Designing a nanobody against an FKBP-type isomerase

Our target was the FKBP-type peptidyl-prolyl cis-trans isomerase of Marinagarivorans algicola.

Target sequence: MTTHQYLLTLFGLIALTGCVSHPIANPTHQNQDAKTNLAFAEQYLAGVKLQPGTQVTDSGLAYRVLKTGYGCKPTADSDITIYYQAQLADGMKVVDSSYLRGRPDTYPLNQMIAAWREALPMMAEGSSWELYVPPHLAYGSQGAGRAIPPNAAMAFRIELLKAGTCAMQFKRG

Starting nanobody, numbered sequentially rather than by an antibody scheme: QVQLQESGGGLVQPGGSLRLSCAASGSISGIKEIGWYRQPPGKQREWVATIDRDGDLDYADSVKGRFAISRDNAKNTVYLQMNDLKPEDTAVYYCNAFRGLMQSWGQGTQVTVSS

The two are predicted to dock like this:
């Protein structure tokens, strides 16, 4: 018992050794965020899948149809014209928005994230969808620049204004 | 579309240096950030360094103090100076440009640090 009090003094020295690897080590911001973000992403996607009206594809993409469209659907190689808002699911931080720019944007679909490459060909021109995107269908463990941290789940609102080169698949002479 | 071409990879001894270049061409207006990523043998691609439009820099902890990212706007080229190279720096190094939500990737350049 008396050595216990002396061991408390030695315990302080051991704690200093143990603390060197954790509090002083400043692991890359992306590595710490990667673990935390993955856990949050799994919880977020599990929650949205329980909401009424949410549909889930085999890839794990979740979505909700906000407005039905009647035009043609994009192909994998279409240049799509859209209004959109992109948010991190954690805190719903807006990372990009065509609404804030006040105009639509046109993108080559085959250069976008996997979630868009899957969802847009299912969307008719004139439709609006809300996407709930696990990290592996967005920017994955790498993230994208400063705006998208590692393993971030994302949410998108997309209004499809022009489906692009769908004419070869949906137009009849 | 943005095209990215990496160069400057090669074989180097531990403690040595290499300078990678990433030349950007095409629709480079609107690029928010250019970054370096690397893929070590048998591992996932990992972030290394980023320079944004304002010139703000960021580095992975594993390379801080050894690597330096810089930009030459006249040549539309981003550089990665890699000093004090270690065997664990062996990887294919990729350049990446982030524009809107679109990413563009280069073909990669091999860096090998001999043991």
């Amino acid at each position: 018992m008396t050595t216990h009090q002396y061991l408390l003094t030695l315990f302080g020295l051991i704690a200093l050794t143990g603390c060197v690897s954790h509090p002083i080590a400043n692991p890359t911001h992306q590595n710490q965020d990667a673990k935390t973000n993955l856990a949050f992403a799994e919880q977020y996607l599990a929650g949205v899948k329980l909401q009424p009206g949410t549909q889930v594809t085999d890839s794990g993409l979740a979505y909700r149809v906000l407005k039905t469209g009647y035009g043609c659907k994009p192909t994998a190689d279409s240049d799509i014209t859209i209004y959109y808002q992109a948010q991190l699911a954690d805190g719903m931080k807006v990372v990009d928005s065509s609404y804030l720019r006040g105009r639509p944007d046109t993108y080559p679909l085959n250069q976008m994230i996997a979630a868009w490459r899957e969802a847009l060909p299912m969307m008719a021109e004139g439709s609006s969808w809300e996407l709930y995107v696990p990290p592996h269908l967005a920017y994955g463990s790498q993230g994208a620049g400063r705006a998208i941290p590692p393993n971030a789940a994302m949410a998108f609102r997309i209004e499809l204004l022009k489906a692009g080169t769908c004419a070869m698949q949906f137009k009849r002479g | 579309q943005v095209q990215l071409q990496e160069s400057g990879g090669g074989l180097v001894q531990p403690g040595g240096s290499l300078r990678l270049s990433c030349a950007a061409s095409g629709s480079i207006s609107g690029i928010k950030e250019i970054g370096w990523y690397r893929q070590p043998p048998g591992k996932q691609r990992e972030w290394v360094a980023t320079i944004d439009r304002d010139g703000d820099l960021d580095y992975a902890d594993s390379v801080k103090g050894r690597f330096a990212i810089s930009r030459d706007n006249a040549k539309n080229t981003v550089y990665l100076q890699m000093n004090d190279l270690k065997p664990e720096d062996t990887a294919v190094y990729y350049c990446n440009a982030f524009r809107g939500l679109m990413q563009s990737w280069g073909q990669g350049t091999q860096v090998t640090v001999s043991s």

Every structure and every verdict of better or worse here came from computation, not from measurement.

Trial 1, E33Q/M102Q, was predicted to bind worse than the starting design, our first parent. It removed a negative charge from CDR1 and made a hydrophobic CDR3 residue polar. Neither design could be placed reliably on the target, so contacts offered no explanation.

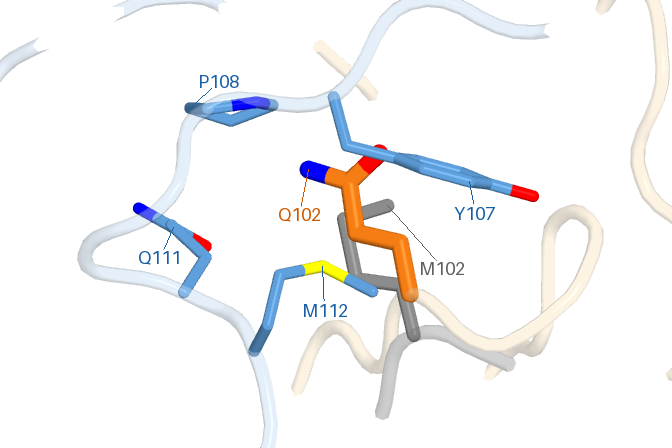
M102Q is shown near target Y107, P108, Q111 and M112, with the old side chain gray, the new one orange and target residues blue. In every panel, a dashed line is a polar contact in that particular model; the text counts only contacts that most of the models share.

Trial 2, E33Y/L57W, gave a poorer predicted binder. Large aromatic rings can bury a good deal of surface, but adding them to CDR1 and CDR2 left the binding position just as uncertain.

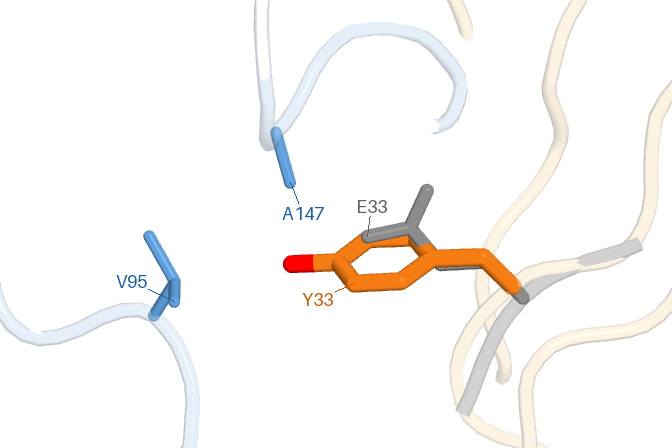
E33Y appears beside target V95 and A147, with the old binder laid onto the new pose.

In trial 3, L57R/F98Y was inferior by the score. It added a positive charge to CDR2 and a hydroxyl to a CDR3 ring, again without a trustworthy complex to interpret.

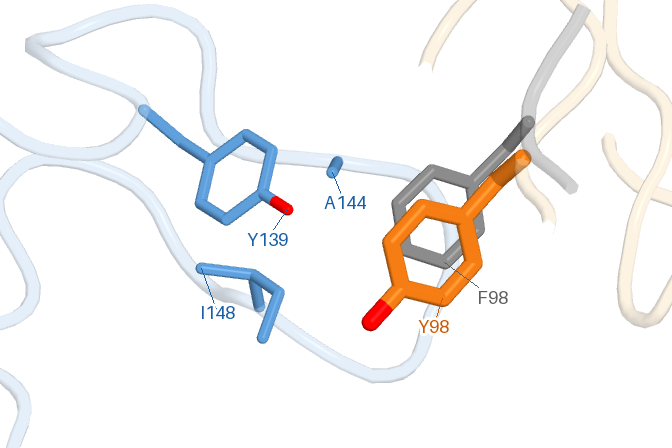
F98Y is shown with target Y139, A144 and I148.

Trial 4, L57I/F98V, left predicted binding about the same. Beta-branched hydrophobic residues at those positions did not settle the nanobody on the target, and the starting design remained the parent.

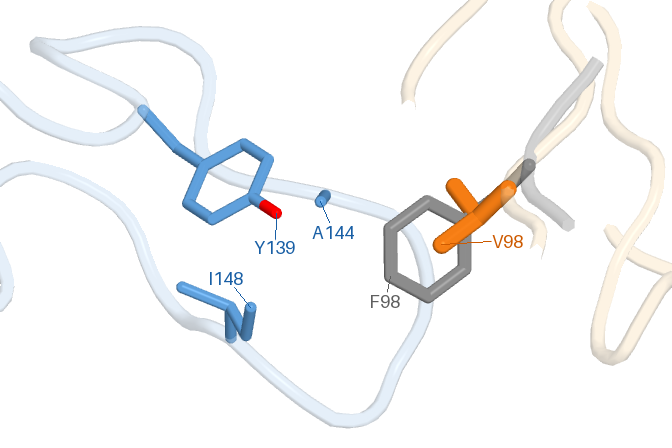
F98V is drawn near target Y139, A144 and I148.

Trial 5, R99Q/G100S, was predicted to bind better and became the parent. Now we had a complex to examine. In CDR3, the new S100 rested against target Y107, a strand residue, while Q99 made no consistent contact. Serine may have steadied the loop, or losing arginine's bulk and charge may have let it approach, but the paired mutations could not separate these ideas.

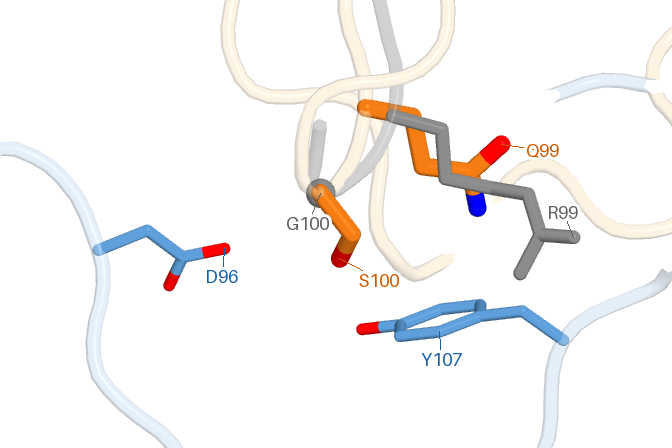
R99Q and G100S appear with target D96 and Y107.

Trial 6, K32V/T50I/F98L, produced a far better predicted binder, and all three mutations were carried forward. In CDR1, K32 had hydrogen-bonded to the backbone of target V95, whereas V32 lay against target D96. In CDR2, T50 had lacked a steady partner, but I50 reached R146 in a target loop. In CDR3, F98 had touched target Y139, A144 and A147, while L98 met target A144 and I148. Aliphatic side chains plausibly fitted these surfaces well, since even arginine offers a nonpolar stem.

The nanobody also shifted. Its R53 gained a salt bridge to target D96 and a hydrogen bond to the target V95 backbone, while its R45 lost a bond to target Q142. No single mutation could take the credit.

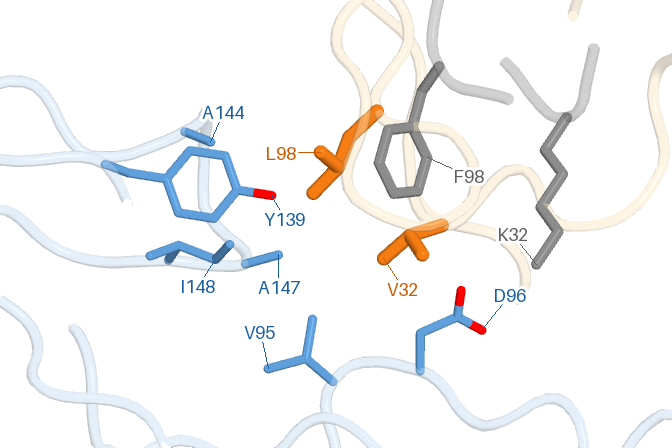
K32V and F98L are shown with target V95, D96, Y139, A144, A147 and I148.

Trial 7, D52S/R53F/L101I, scored about level with the parent and was not kept. CDR2 lost the salt bridges from D52 to target R146 and from R53 to target D96. In CDR3, L101 had nestled among target Y84, A86, W116 and F156. As the pose moved, I101 exchanged target A86 for Y107 and formed a backbone-to-backbone hydrogen bond with target I113. Perhaps the salt bridges contributed little, or perhaps the new CDR3 arrangement made up for them.

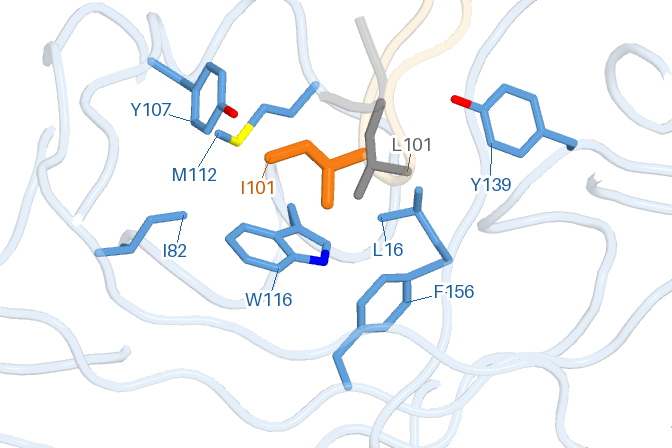
L101I is drawn among target residues including Y107, M112, W116, Y139 and F156.

In trial 8, L101P made the nanobody more likely to bind, by the model, and it became the parent. Proline kept leucine's contacts with target Y84 and W116, gave up target A86 and F156, and added target Y107. The backbone hydrogen bond at this position switched from target Y139 to I113 as the nanobody moved. Here the gain belonged to one mutation. A compact ring may have suited this aromatic pocket, though the I113 bond was no guarantee, having also appeared in trial 7.

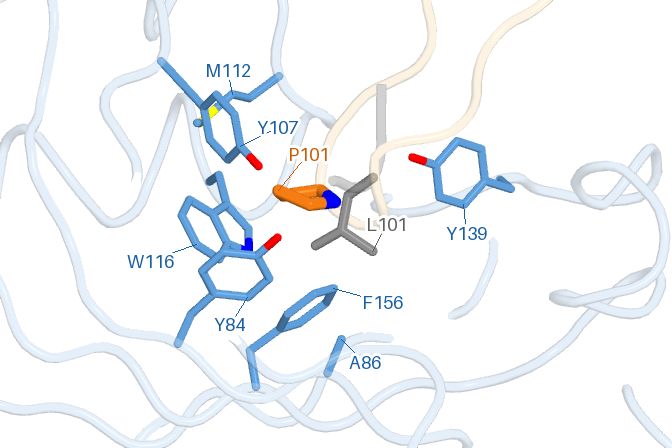
L101P appears with target Y84, A86, Y107, W116, Y139 and F156.

Trial 9, I50R/D58Y, made little difference to predicted binding, so the parent stayed. I50 had lain against target G145 and R146, whereas R50 only grazed G145. Nearby in CDR2, Y58 contacted target R146 as D58 had. The tyrosine may have offset the lost packing, but neither mutation was tested alone.

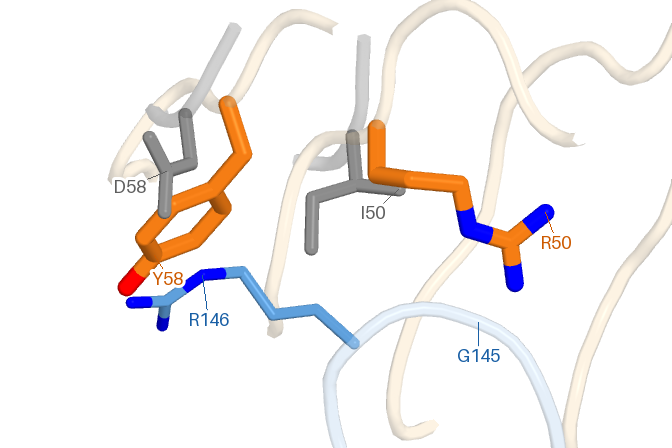
I50R and D58Y are shown beside target G145 and R146.

Trial 10, L98I, was essentially tied by the score and was set aside. Leucine had contacted target Y139, A144 and I148, while isoleucine met target A144 and A147. This patch seemed to accept either shape of hydrophobic side chain.

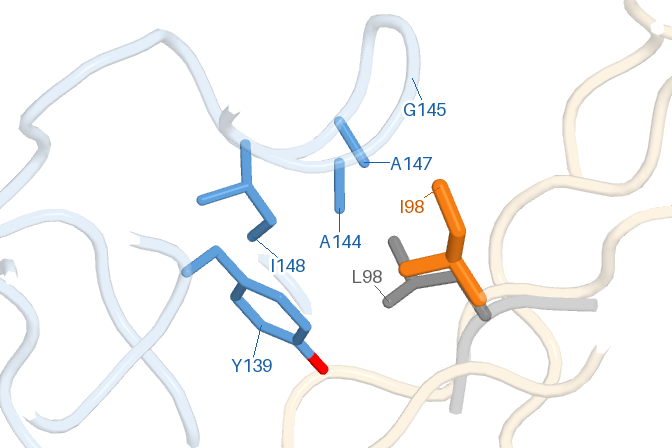
L98I is drawn with target Y139, A144, G145, A147 and I148.

Trial 11, Q99G/P101A, was superior by the score and gave us a new parent. Q99 had only brushed target Y84 and Y107, whereas the G99 backbone hydrogen-bonded to target Y139. A101 preserved proline's backbone bond to target I113 and its contact with target W116, but traded target Y84 and Y107 for packing against I113 and F156. Both side chains shrank, which suggested that the pocket favored a close approach by the CDR3 backbone over added bulk. Each mutation's share remained unknown.

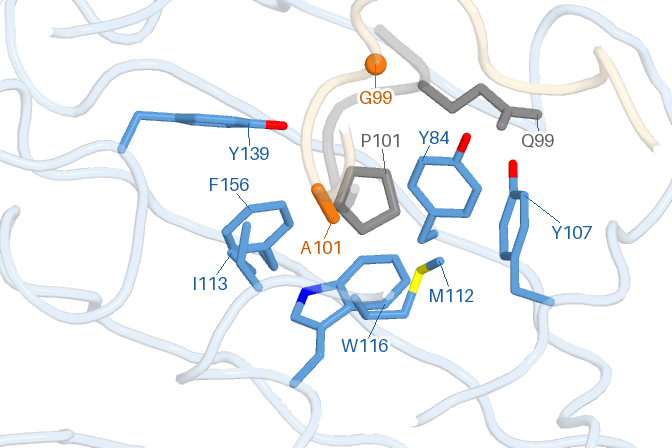
Q99G and P101A appear among target Y84, Y107, I113, W116, Y139 and F156.

Trial 12, L57I/L98K/G99S, was predicted to bind far worse. Binder position 57 lost only a faint contact with target R146. K98 still touched target Y139 and A144, and S99 kept the backbone bond to Y139. However, the pose shifted, breaking hydrogen bonds from binder Q1 to target Q111 and from binder S29 to target D105. A charge on a largely nonpolar patch could have been costly, as could a side chain where glycine had been.

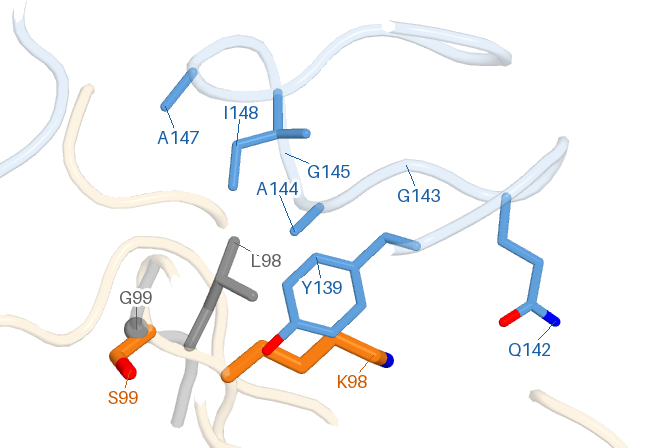
L98K and G99S are shown near target Y139, Q142, A144, A147 and I148.

With I50T/S100G/Q103N, trial 13 was a much poorer predicted binder. Threonine barely reached target G145, where isoleucine had packed against both G145 and R146. In CDR3, G100 gave up serine's contact with target V95 but made backbone hydrogen bonds to target Y84, D96 and Y107. N103 stayed against target Y139 and added a backbone bond to target Q111. New hydrogen bonds therefore did not ensure a gain; lost packing or a looser loop may have outweighed them in the altered pose.

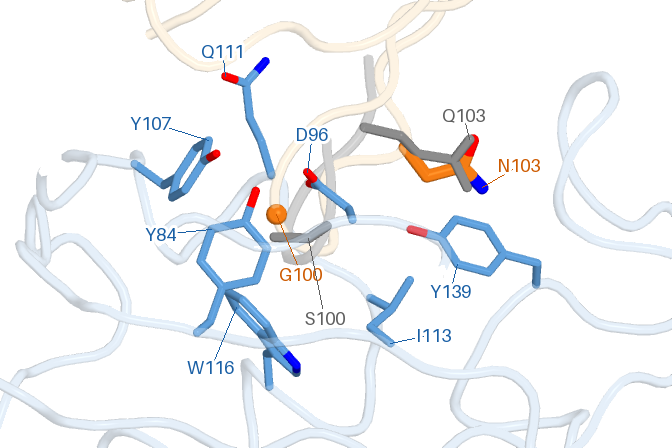
S100G and Q103N appear with target Y84, D96, Y107, Q111 and Y139, with the old binder laid onto the new pose.

Trial 14, L57Y, was about as likely to bind as the parent, by the model, and was not adopted. Tyrosine, like leucine, merely skimmed target R146, consistent with a position at the edge of the interface.

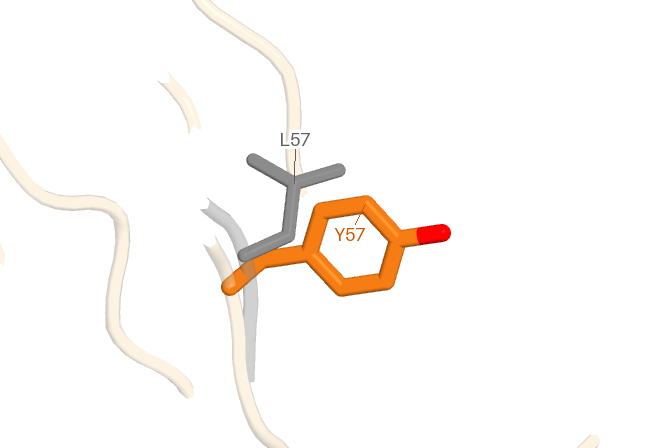
L57Y is shown with no target residue close enough to be drawn.

In trial 15, R53V/S100L was far inferior by the score. R53 had formed a salt bridge with target D96, albeit near the like charge of target R101, and S100 had rested on target V95. The mutant could no longer be placed with confidence. Because losing that bridge had been tolerated in trial 7, crowding by L100 seemed the likelier cause, although that comparison involved a different parent.

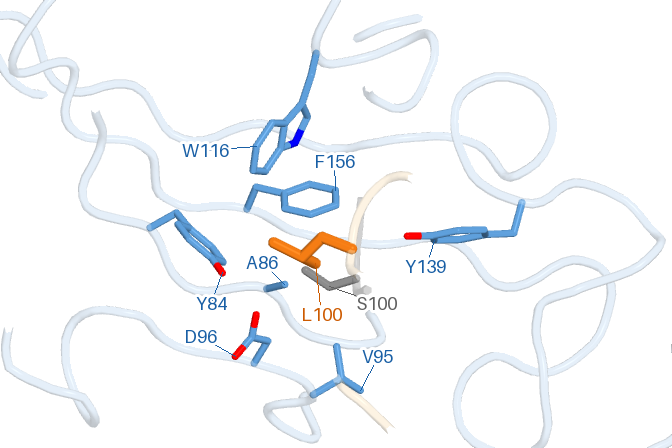
S100L is drawn among target Y84, A86, V95, D96, W116, Y139 and F156.

Trial 16, G30A/L57V/G99A, was much less likely to bind, by the model. The contacts hardly explained it. In CDR1, A30 made the same glancing contacts with target Y84, D96, R101 and Y107 as glycine had. V57 remained peripheral, and A99 retained the backbone bond to target Y139. Glycine permits backbone angles that alanine disfavors, so one or both loops may have been strained.

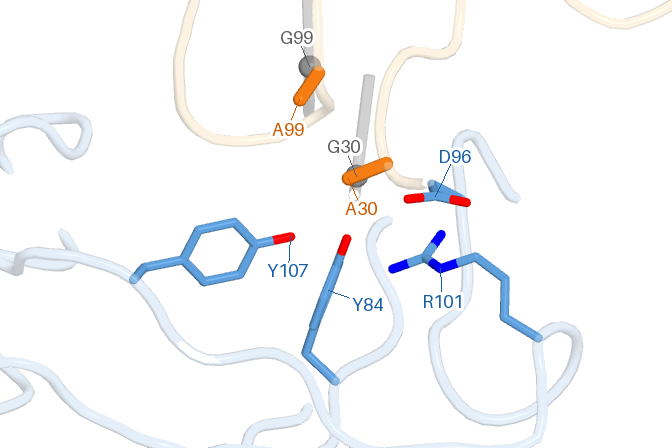
G30A and G99A appear beside target Y84, D96, R101 and Y107.

Trial 17, L57E/G99I, yielded a far poorer predicted binder. E57 lost leucine's light touch on target R146. I99 gained packing against target Y107 but lost the backbone bond to target Y139, which passed to binder S100 as that residue left target V95. Serine, alanine and isoleucine in place of G99 had now all accompanied large losses. That pointed toward glycine itself, although each trial had also changed L57.

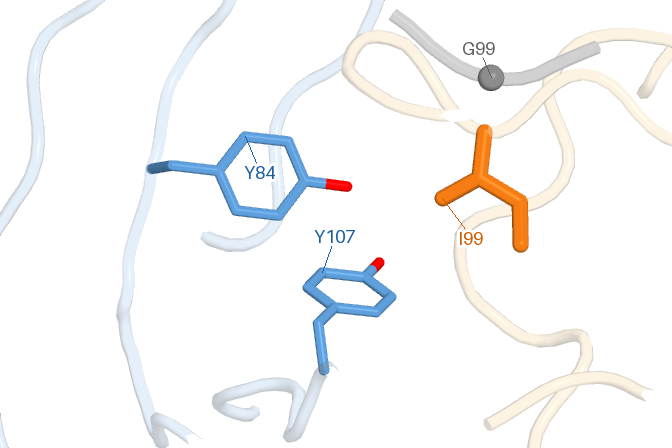
G99I is shown with target Y84 and Y107.

Trial 18, L98N/M102L, was predicted to bind worse, leaving the parent in place. N98 kept leucine's contact with target A144 but lost target Y139. L102 preserved methionine's packing against target M112 and its backbone bond to target Y139, and added target Y107. A polar residue on the nonpolar patch therefore seemed the more probable cause, though it was not isolated.

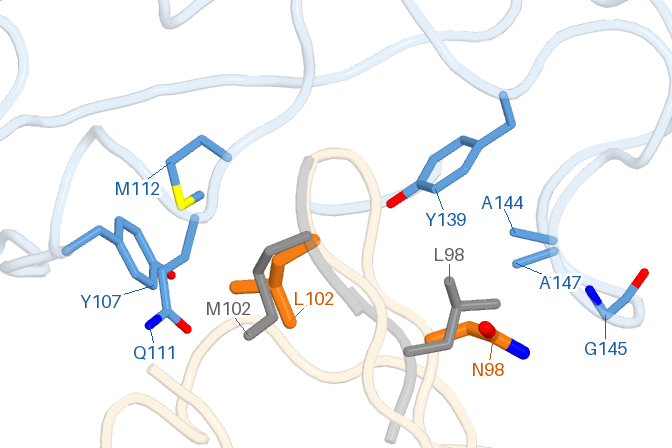
L98N and M102L are drawn with target Y107, Q111, M112, Y139, A144 and A147.

The best design overall came from trial 11. It carried K32V/T50I/F98L/R99G/G100S/L101A relative to the start, had a confidently modelled interface, and was predicted to bind far better.

Final sequence: QVQLQESGGGLVQPGGSLRLSCAASGSISGIVEIGWYRQPPGKQREWVAIIDRDGDLDYADSVKGRFAISRDNAKNTVYLQMNDLKPEDTAVYYCNALGSAMQSWGQGTQVTVSS

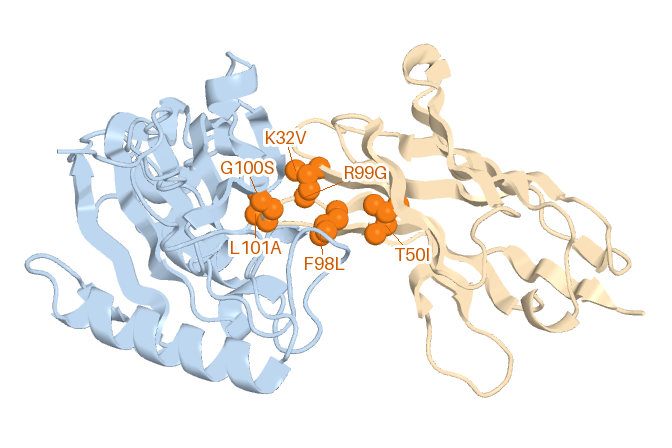
The whole final complex is shown with the target pale blue, the binder pale orange and the side chains that differ from the start as orange spheres.

So what did this target want? The predictions favored a compact CDR3 in its aromatic pocket. Glycine at binder position 99 offered its backbone to target Y139, serine at 100 lay against target V95, and alanine at 101 bonded to the target I113 backbone while touching W116 and F156. Hydrophobic residues flanked them: leucine or isoleucine at 98 by target A144, and the original methionine at 102 on target M112.

Around that core, the favored design set aliphatic V32 against target V95 and D96, and I50 against target G145 and R146. Binder E33 hydrogen-bonded to that same target loop, while binder D52 and R53 supplied salt bridges to target R146 and D96 that appeared replaceable. With the caution that most mutations came in groups, the predictions argued against replacing binder G99 and possibly G30, putting charged or polar residues at 98, or putting either leucine's bulk or glycine's flexibility at 100.